The target is an archaeal ArnR1-like winged helix-turn-helix domain-containing protein, or possibly one domain of it: MSEPSFSVDASVLIGEGGVKLLIALRMGATTIEEVARLSGLNERVARAKFNTLQELGLVKEKEGRITLSSKGKTILEEVILECLRT

The starting binder is a nanobody (VHH), numbered sequentially along its chain: QVQLQESGGGLVQAGGSLRLSCAASGRTIEFYNVGWFRQAPGKEREFVAAISGLTGNTYDADSVKGRFAISRDNAKNTVYLQMNSLKPEDTAVYYCAAVLFFNNPSREEKYPYWGQGTQVTVSS

The site is largely helical. Target I75, V79 and V19 offer a hydrophobic surface, which the binder covers with F31 from CDR1 and L100, F101 and F102 from CDR3. On one flank, the target's acidic E78 and E82 form salt bridges with binder R27, and E82 also takes hydrogen bonds from Y32 and Y113. On the other, CDR2 hydrogen-bonds to the target's D9, in a loop, and to S11.

The structures are modeled, so every effect on binding is a prediction and none is a measurement. Each variant is a set of swaps in the binder, compared with the parent, meaning the best design up to that point.

## Variant 1

Predicted affinity after S52→T/F101→Y/R107→Y stands below that of the starting design. In the parent, S52 and the F101 backbone hydrogen-bond to target S11, the F101 ring lies against I75, and R107 has no steady contact. The variant has no reliable pose, so I cannot say which swap does the damage.

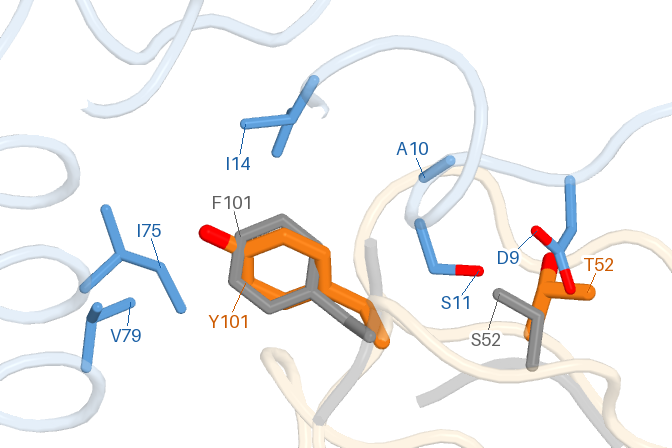
F101→Y and S52→T near target D9, S11 and I75, with old side chains in gray, new ones in orange and target residues in blue. Throughout, dashed lines are the polar contacts of just the one model drawn; the text counts only contacts that most of the models share.

## Variant 2

With Y32→R/F101→W, the binder is predicted to hold the target more tightly. Y32 gave a hydrogen bond to target E82, whereas R32 forms salt bridges with both E78 and E82. W101 gives up the S11 contacts but keeps I75 and reaches target I14, V19 and L22. A positive charge by the acids and a larger ring on the hydrophobic surface both make sense, though their shares cannot be separated. This becomes the parent.

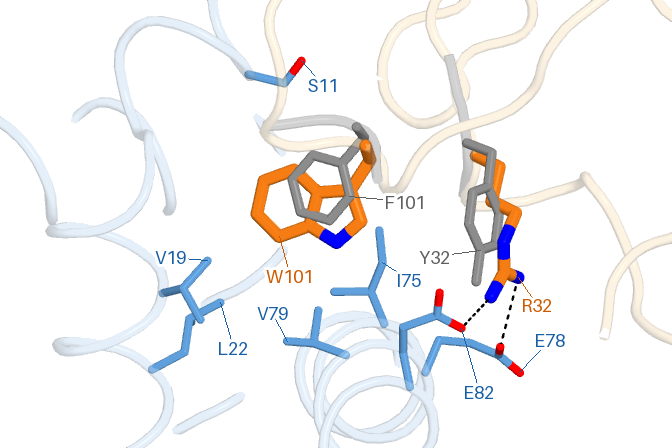
F101→W and Y32→R with target V19, L22, I75, E78 and E82.

## Variant 3

It would seem from the model that F31→W/R32→A/F102→M leaves affinity much lower, with no dependable pose. The parent's F31 rests on target T74, I75 and E78, and F102 on G15, V19 and V79. Both packing residues change shape just as the R32 salt bridges are removed, so the cause is ambiguous.

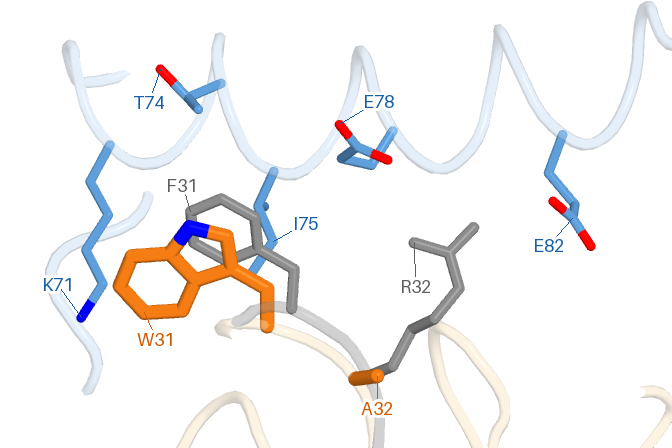
F31→W and R32→A laid onto the parent's pose, by target T74, I75, E78 and E82.

## Variant 4

As long as F31→Y is included, the binder is expected to underperform the parent. The ring still lies on target T74 and I75 but no longer on E78. Tyrosine adds only a hydroxyl, and I suspect that group is awkward to accommodate without a hydrogen-bonding partner.

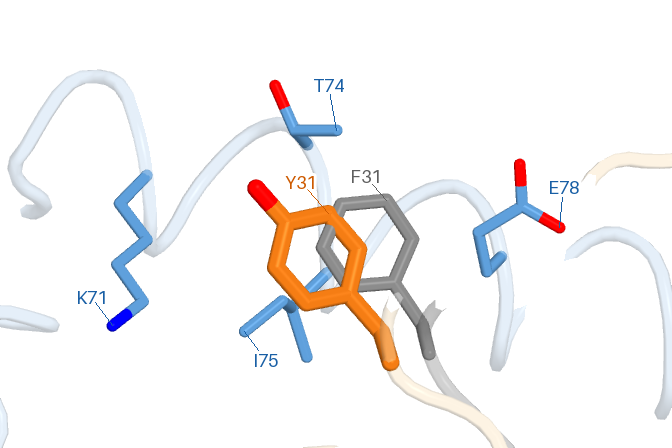
F31→Y beside target T74, I75 and E78.

## Variant 5

R32→A leaves a much weaker binder in the prediction. Alanine cannot replace the salt bridges to target E78 and E82, and no convincing pose remains. This swap alone could account for variant 3, and it suggests that the acidic pair needs a long, polar partner here.

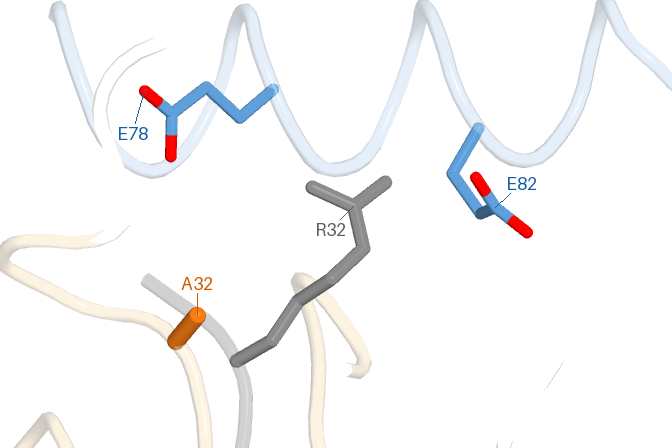
R32→A opposite target E78 and E82.

## Variant 6

In the T55→G variant, the computed association with the target is far weaker than in the parent, and the pose is uncertain. T55 in CDR2 hydrogen-bonds to target D9 and packs against it. Glycine removes the side chain and frees the backbone, so the cost may lie in the loop's shape as much as in any contact.

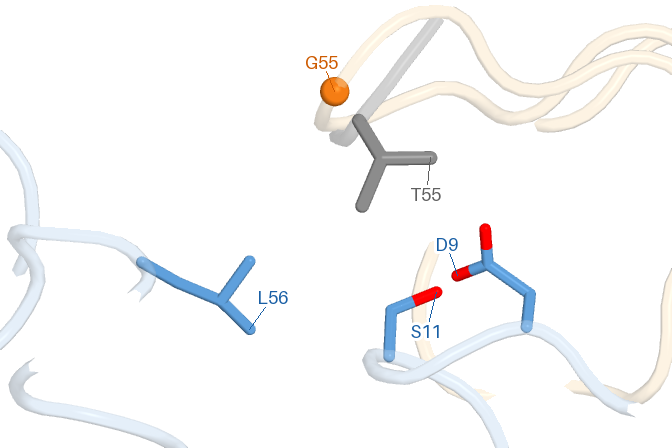
T55→G laid onto the parent's pose, near target D9, S11 and L56.

## Variant 7

Predicted affinity after S52→T stands below the parent's. S52 only grazes target D9 and S11, while threonine packs against D9. Meanwhile, binder W101 loses target L22 and F102 loses G15. The extra methyl may nudge the binder enough to unseat CDR3, a poor trade for a local contact.

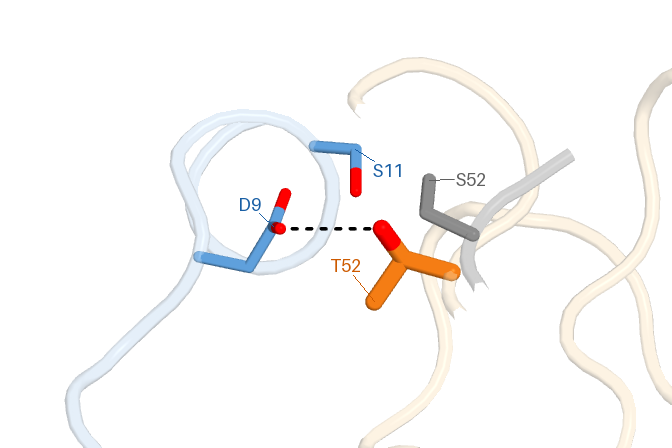
S52→T next to target D9 and S11.

## Variant 8

With S106→V, the binder appears in the model to bind more tightly. S106 in CDR3 had no steady contact, but valine packs against target F6, giving this aromatic loop residue a nonpolar partner. Elsewhere, W101 gains a hydrogen bond to the backbone of target I75, N104 meets target V12, and L54 moves from target I75 to L56. The benefit probably includes this wider settling. V106 joins R32 and W101 in the parent.

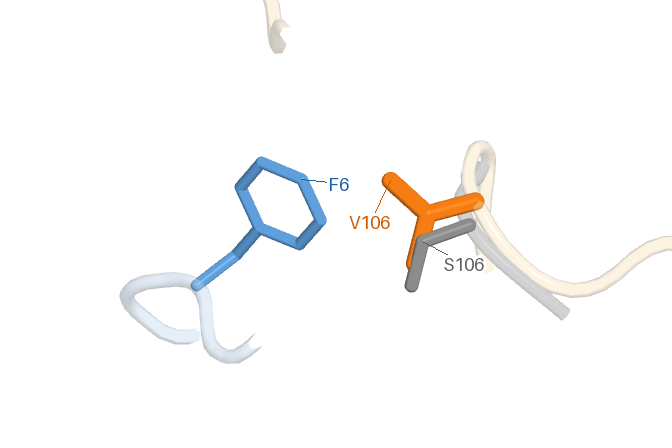
S106→V with target F6.

## Variant 9

It would seem that T55→V/N57→E/V106→A leaves predicted affinity far lower, and the complex cannot be placed with confidence. Valine lacks the hydroxyl that T55 offers target D9, glutamate brings a negative charge to a position bordering that same acid, and alanine shortens the side chain that meets F6. Any of these could contribute.

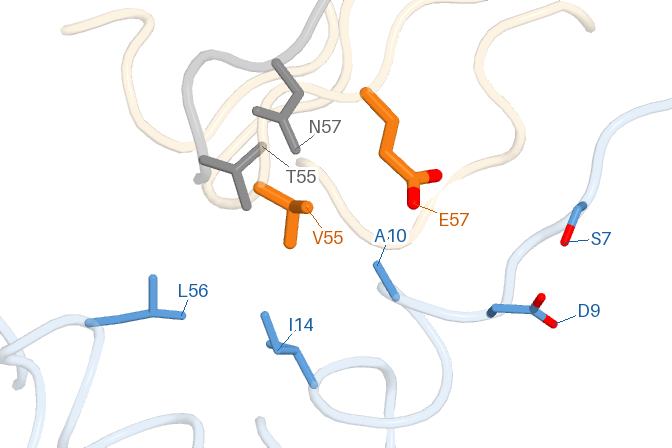
T55→V and N57→E near target S7, D9 and A10.

## Variant 10

With R32→Y/W101→I/V106→S included, the binder is expected to fall well short of the parent. The swaps take away the salt bridges to target E78 and E82, the indole that spans the hydrophobic surface, and the valine against F6. No trustworthy pose emerges, and the loss cannot be divided among them.

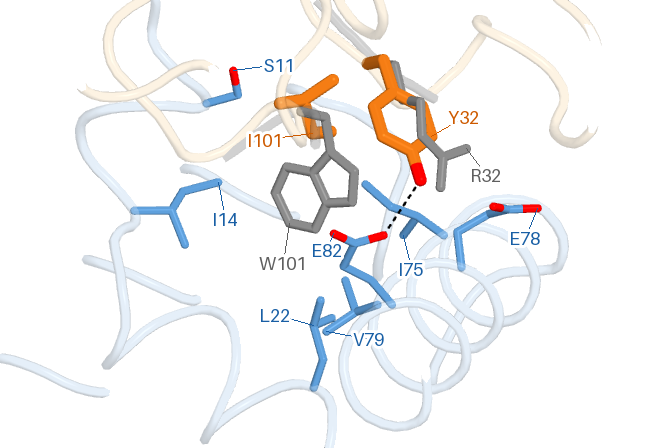
W101→I and R32→Y with target I14, L22, I75, E78 and E82.

## Variant 11

F31→L makes for a weaker predicted binder. Leucine keeps target I75 and E78 but loses T74, and binder L100 comes away from target V79. A new hydrogen bond from S52 to target D9 evidently does not compensate. A flat ring probably covers this stretch of helix better than a branched chain.

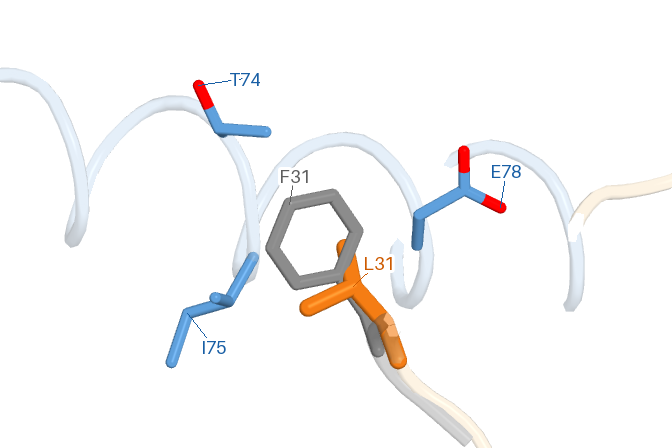
F31→L against target T74, I75 and E78.

## Variant 12

In the T28→I/F31→I/F102→L variant, modeled binding is much weaker than in the parent, with no well-defined pose. T28 hardly reaches target E78, but F31 covers the helix around I75, and F102 covers G15, E16, V19 and V79. Losing both rings is the likely trouble, although neither swap is isolated here.

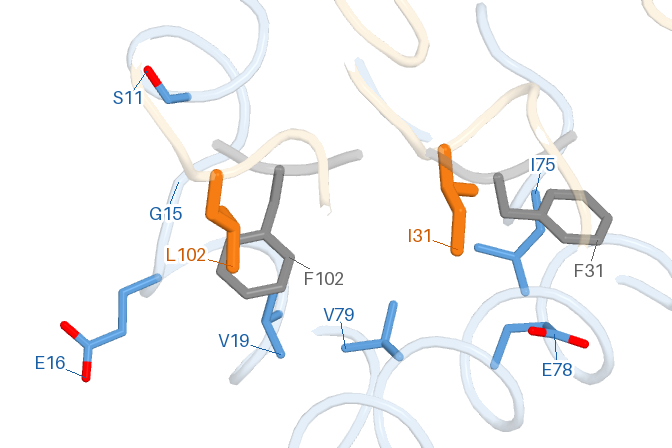
F102→L and F31→I with target G15, V19, I75 and V79.

## Variant 13

Computed affinity after R27→S/V106→L stands far below the parent's. The R27 salt bridge to target E78 becomes a plain hydrogen bond. L106 still meets target F6, now joined by P105, but W101 loses its bond to the I75 backbone and N104 leaves V12. The lost charge, a CDR3 displaced by the longer leucine, or both may be responsible.

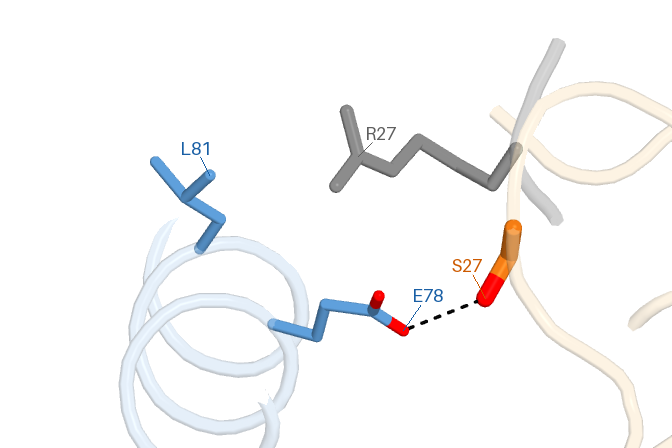
R27→S near target E78 and L81.

## Variant 14

With S52→H, the binder is predicted to bind less tightly. Serine only brushed target D9, while histidine packs on S11 and hydrogen-bonds to it. However, T55 loses its bond to D9 and W101 its bond to the I75 backbone. L54 slips from target L56 to I75, and Y113 picks up target R85. As with threonine, a larger residue here seems to disturb the fit elsewhere.

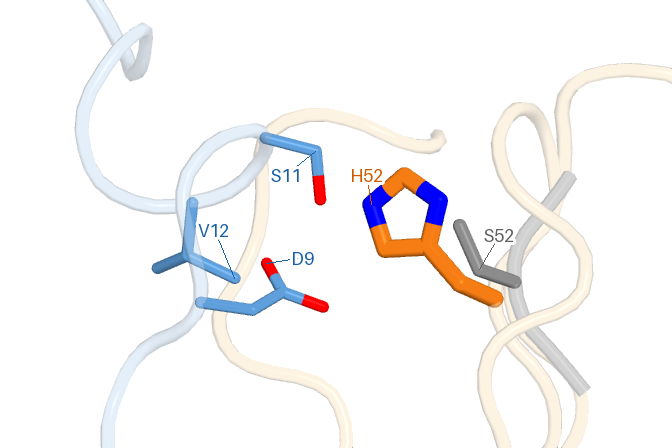
S52→H beside target D9, S11 and V12.

## Variant 15

The modeling suggests that F31→Y/T55→S/Y59→F leaves affinity lower. Y31 keeps the phenylalanine's contacts this time, and S55 still bonds to target D9. F59 loses the tyrosine's hydrogen bond to D9 and trades target F6 for V8. That may matter, but F31→Y was already unfavorable alone, so I cannot pin the result on position 59.

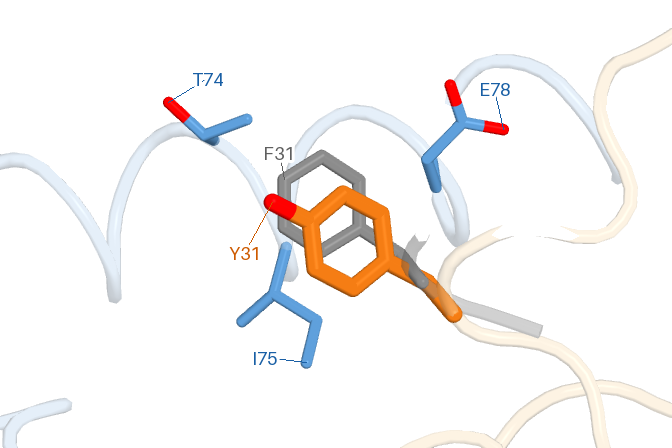
F31→Y with target T74, I75 and E78.

## Variant 16

As long as L54→Y is present, the binder is expected to trail the parent by a wide margin. L54 in CDR2 sits against target S11 and L56. With tyrosine there is no credible pose to inspect, but my guess is that the long, rigid side chain does not fit the space leucine occupies.

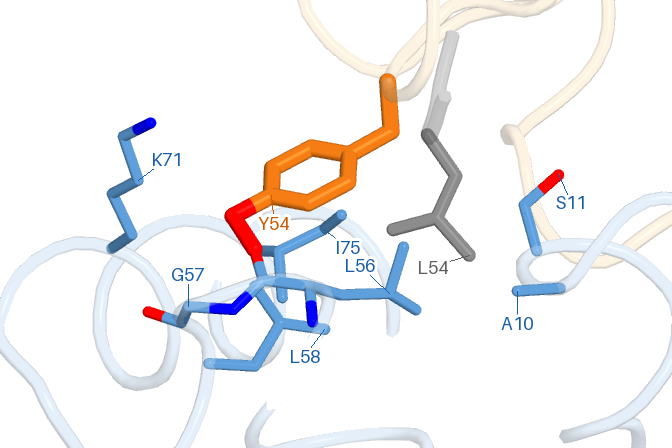
L54→Y near target A10, S11, L56 and L58.

## Variant 17

P105→K leaves the nanobody a far weaker binder by prediction, and its placement is unresolved. P105 only skims target D9, S11 and V12, so the contacts do little to explain this. Proline restricts the backbone and may be holding CDR3 in shape.

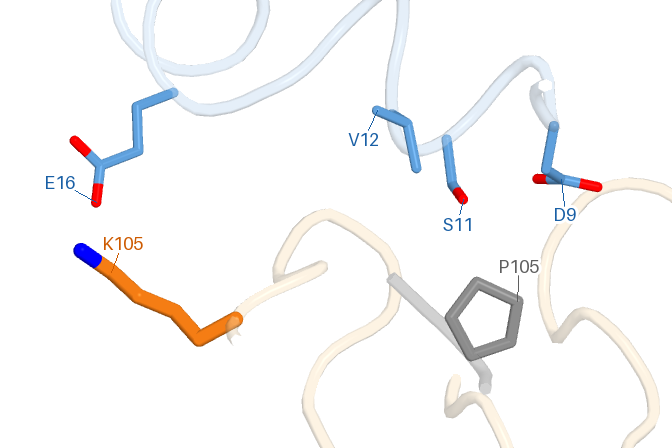
P105→K laid onto the parent's pose, near target D9, S11, V12 and E16.

## Variant 18

In the G53→A/N103→K/P112→R variant, predicted binding is much stronger than in the parent. N103 scarcely reached target S11, whereas K103 bonds to it through the backbone and forms a salt bridge with target E16. P112 had no steady contact, but R112 packs against target E82 and pairs with its charge. Position 53 has no steady contact either way.

The new charges meeting acids on both flanks are the likeliest explanation, though no swap is tested alone. S52 also gains a hydrogen bond to target D9 while T55 loses its own, so that T55 bond appears dispensable. All three swaps enter the parent.

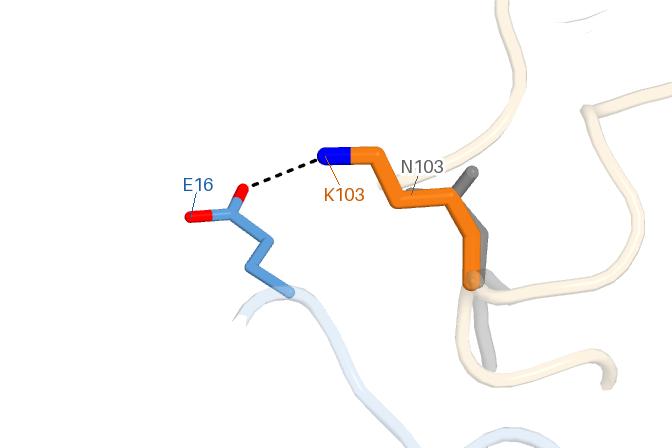
N103→K with target E16.

## Variant 19

Predicted affinity after W101→F/K103→N stands far below the parent's. Phenylalanine keeps target I14 and I75, but loses V19, L22, V79 and the bond to the I75 backbone, for which it has no ring NH. N103 has no steady contact, so the E16 salt bridge and S11 bond go too. L54 shifts from target A10 to I75. The two reversions are costly together, in unknown proportions.

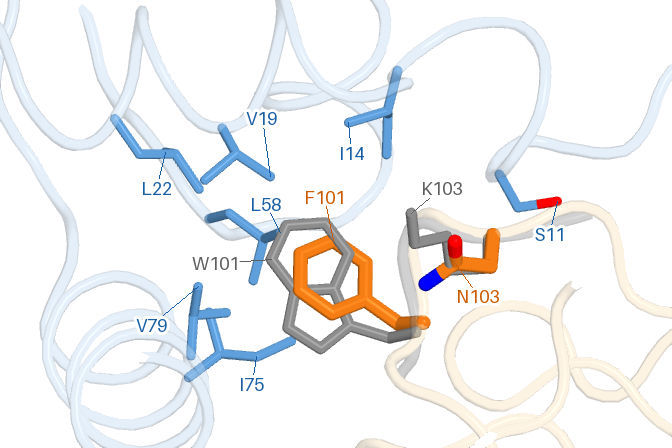
W101→F and K103→N with target S11, I14, V19, L22 and I75.

## The resulting design

The best design is variant 18, which carries Y32→R/G53→A/F101→W/N103→K/S106→V/P112→R. It has a confidently modeled interface and is predicted to bind far better than the starting nanobody.

Its sequence is: QVQLQESGGGLVQAGGSLRLSCAASGRTIEFRNVGWFRQAPGKEREFVAAISALTGNTYDADSVKGRFAISRDNAKNTVYLQMNSLKPEDTAVYYCAAVLWFKNPVREEKYRYWGQGTQVTVSS

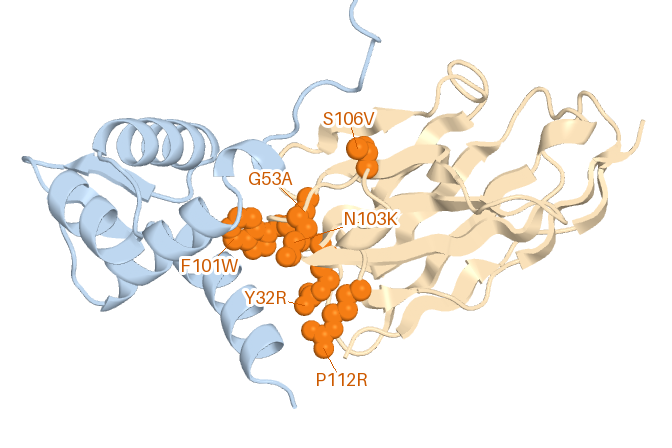
The whole final complex, with the target pale blue, the binder pale orange and the side chains that differ from the start as orange spheres.

## What this target wants

The predictions favor an aromatic center. Binder W101 spans target I14, V19, L22, I75 and V79 and bonds to the I75 backbone, with L100 and F102 alongside. At position 31, phenylalanine fares better than either tyrosine or leucine. At the edge, the compact, nonpolar V106 is favored against target F6.

Around that center, they favor positive side chains placed to meet the target's acids: binder R27, R32 and R112 at E78 and E82, and K103 at E16. Only R32 is tested by a single swap, and the rest depend on combined changes. Charge alone is not enough, as lysine at 105 shows.

In CDR2, the models prefer a small serine at 52, leucine at 54 and threonine at 55, and the best design keeps Y59 bonded to target D9. They argue against added bulk at 52 or 54, glycine at 55, trimming R32, and giving up P105. A new local contact is worth little if it comes with a poorer seat for W101.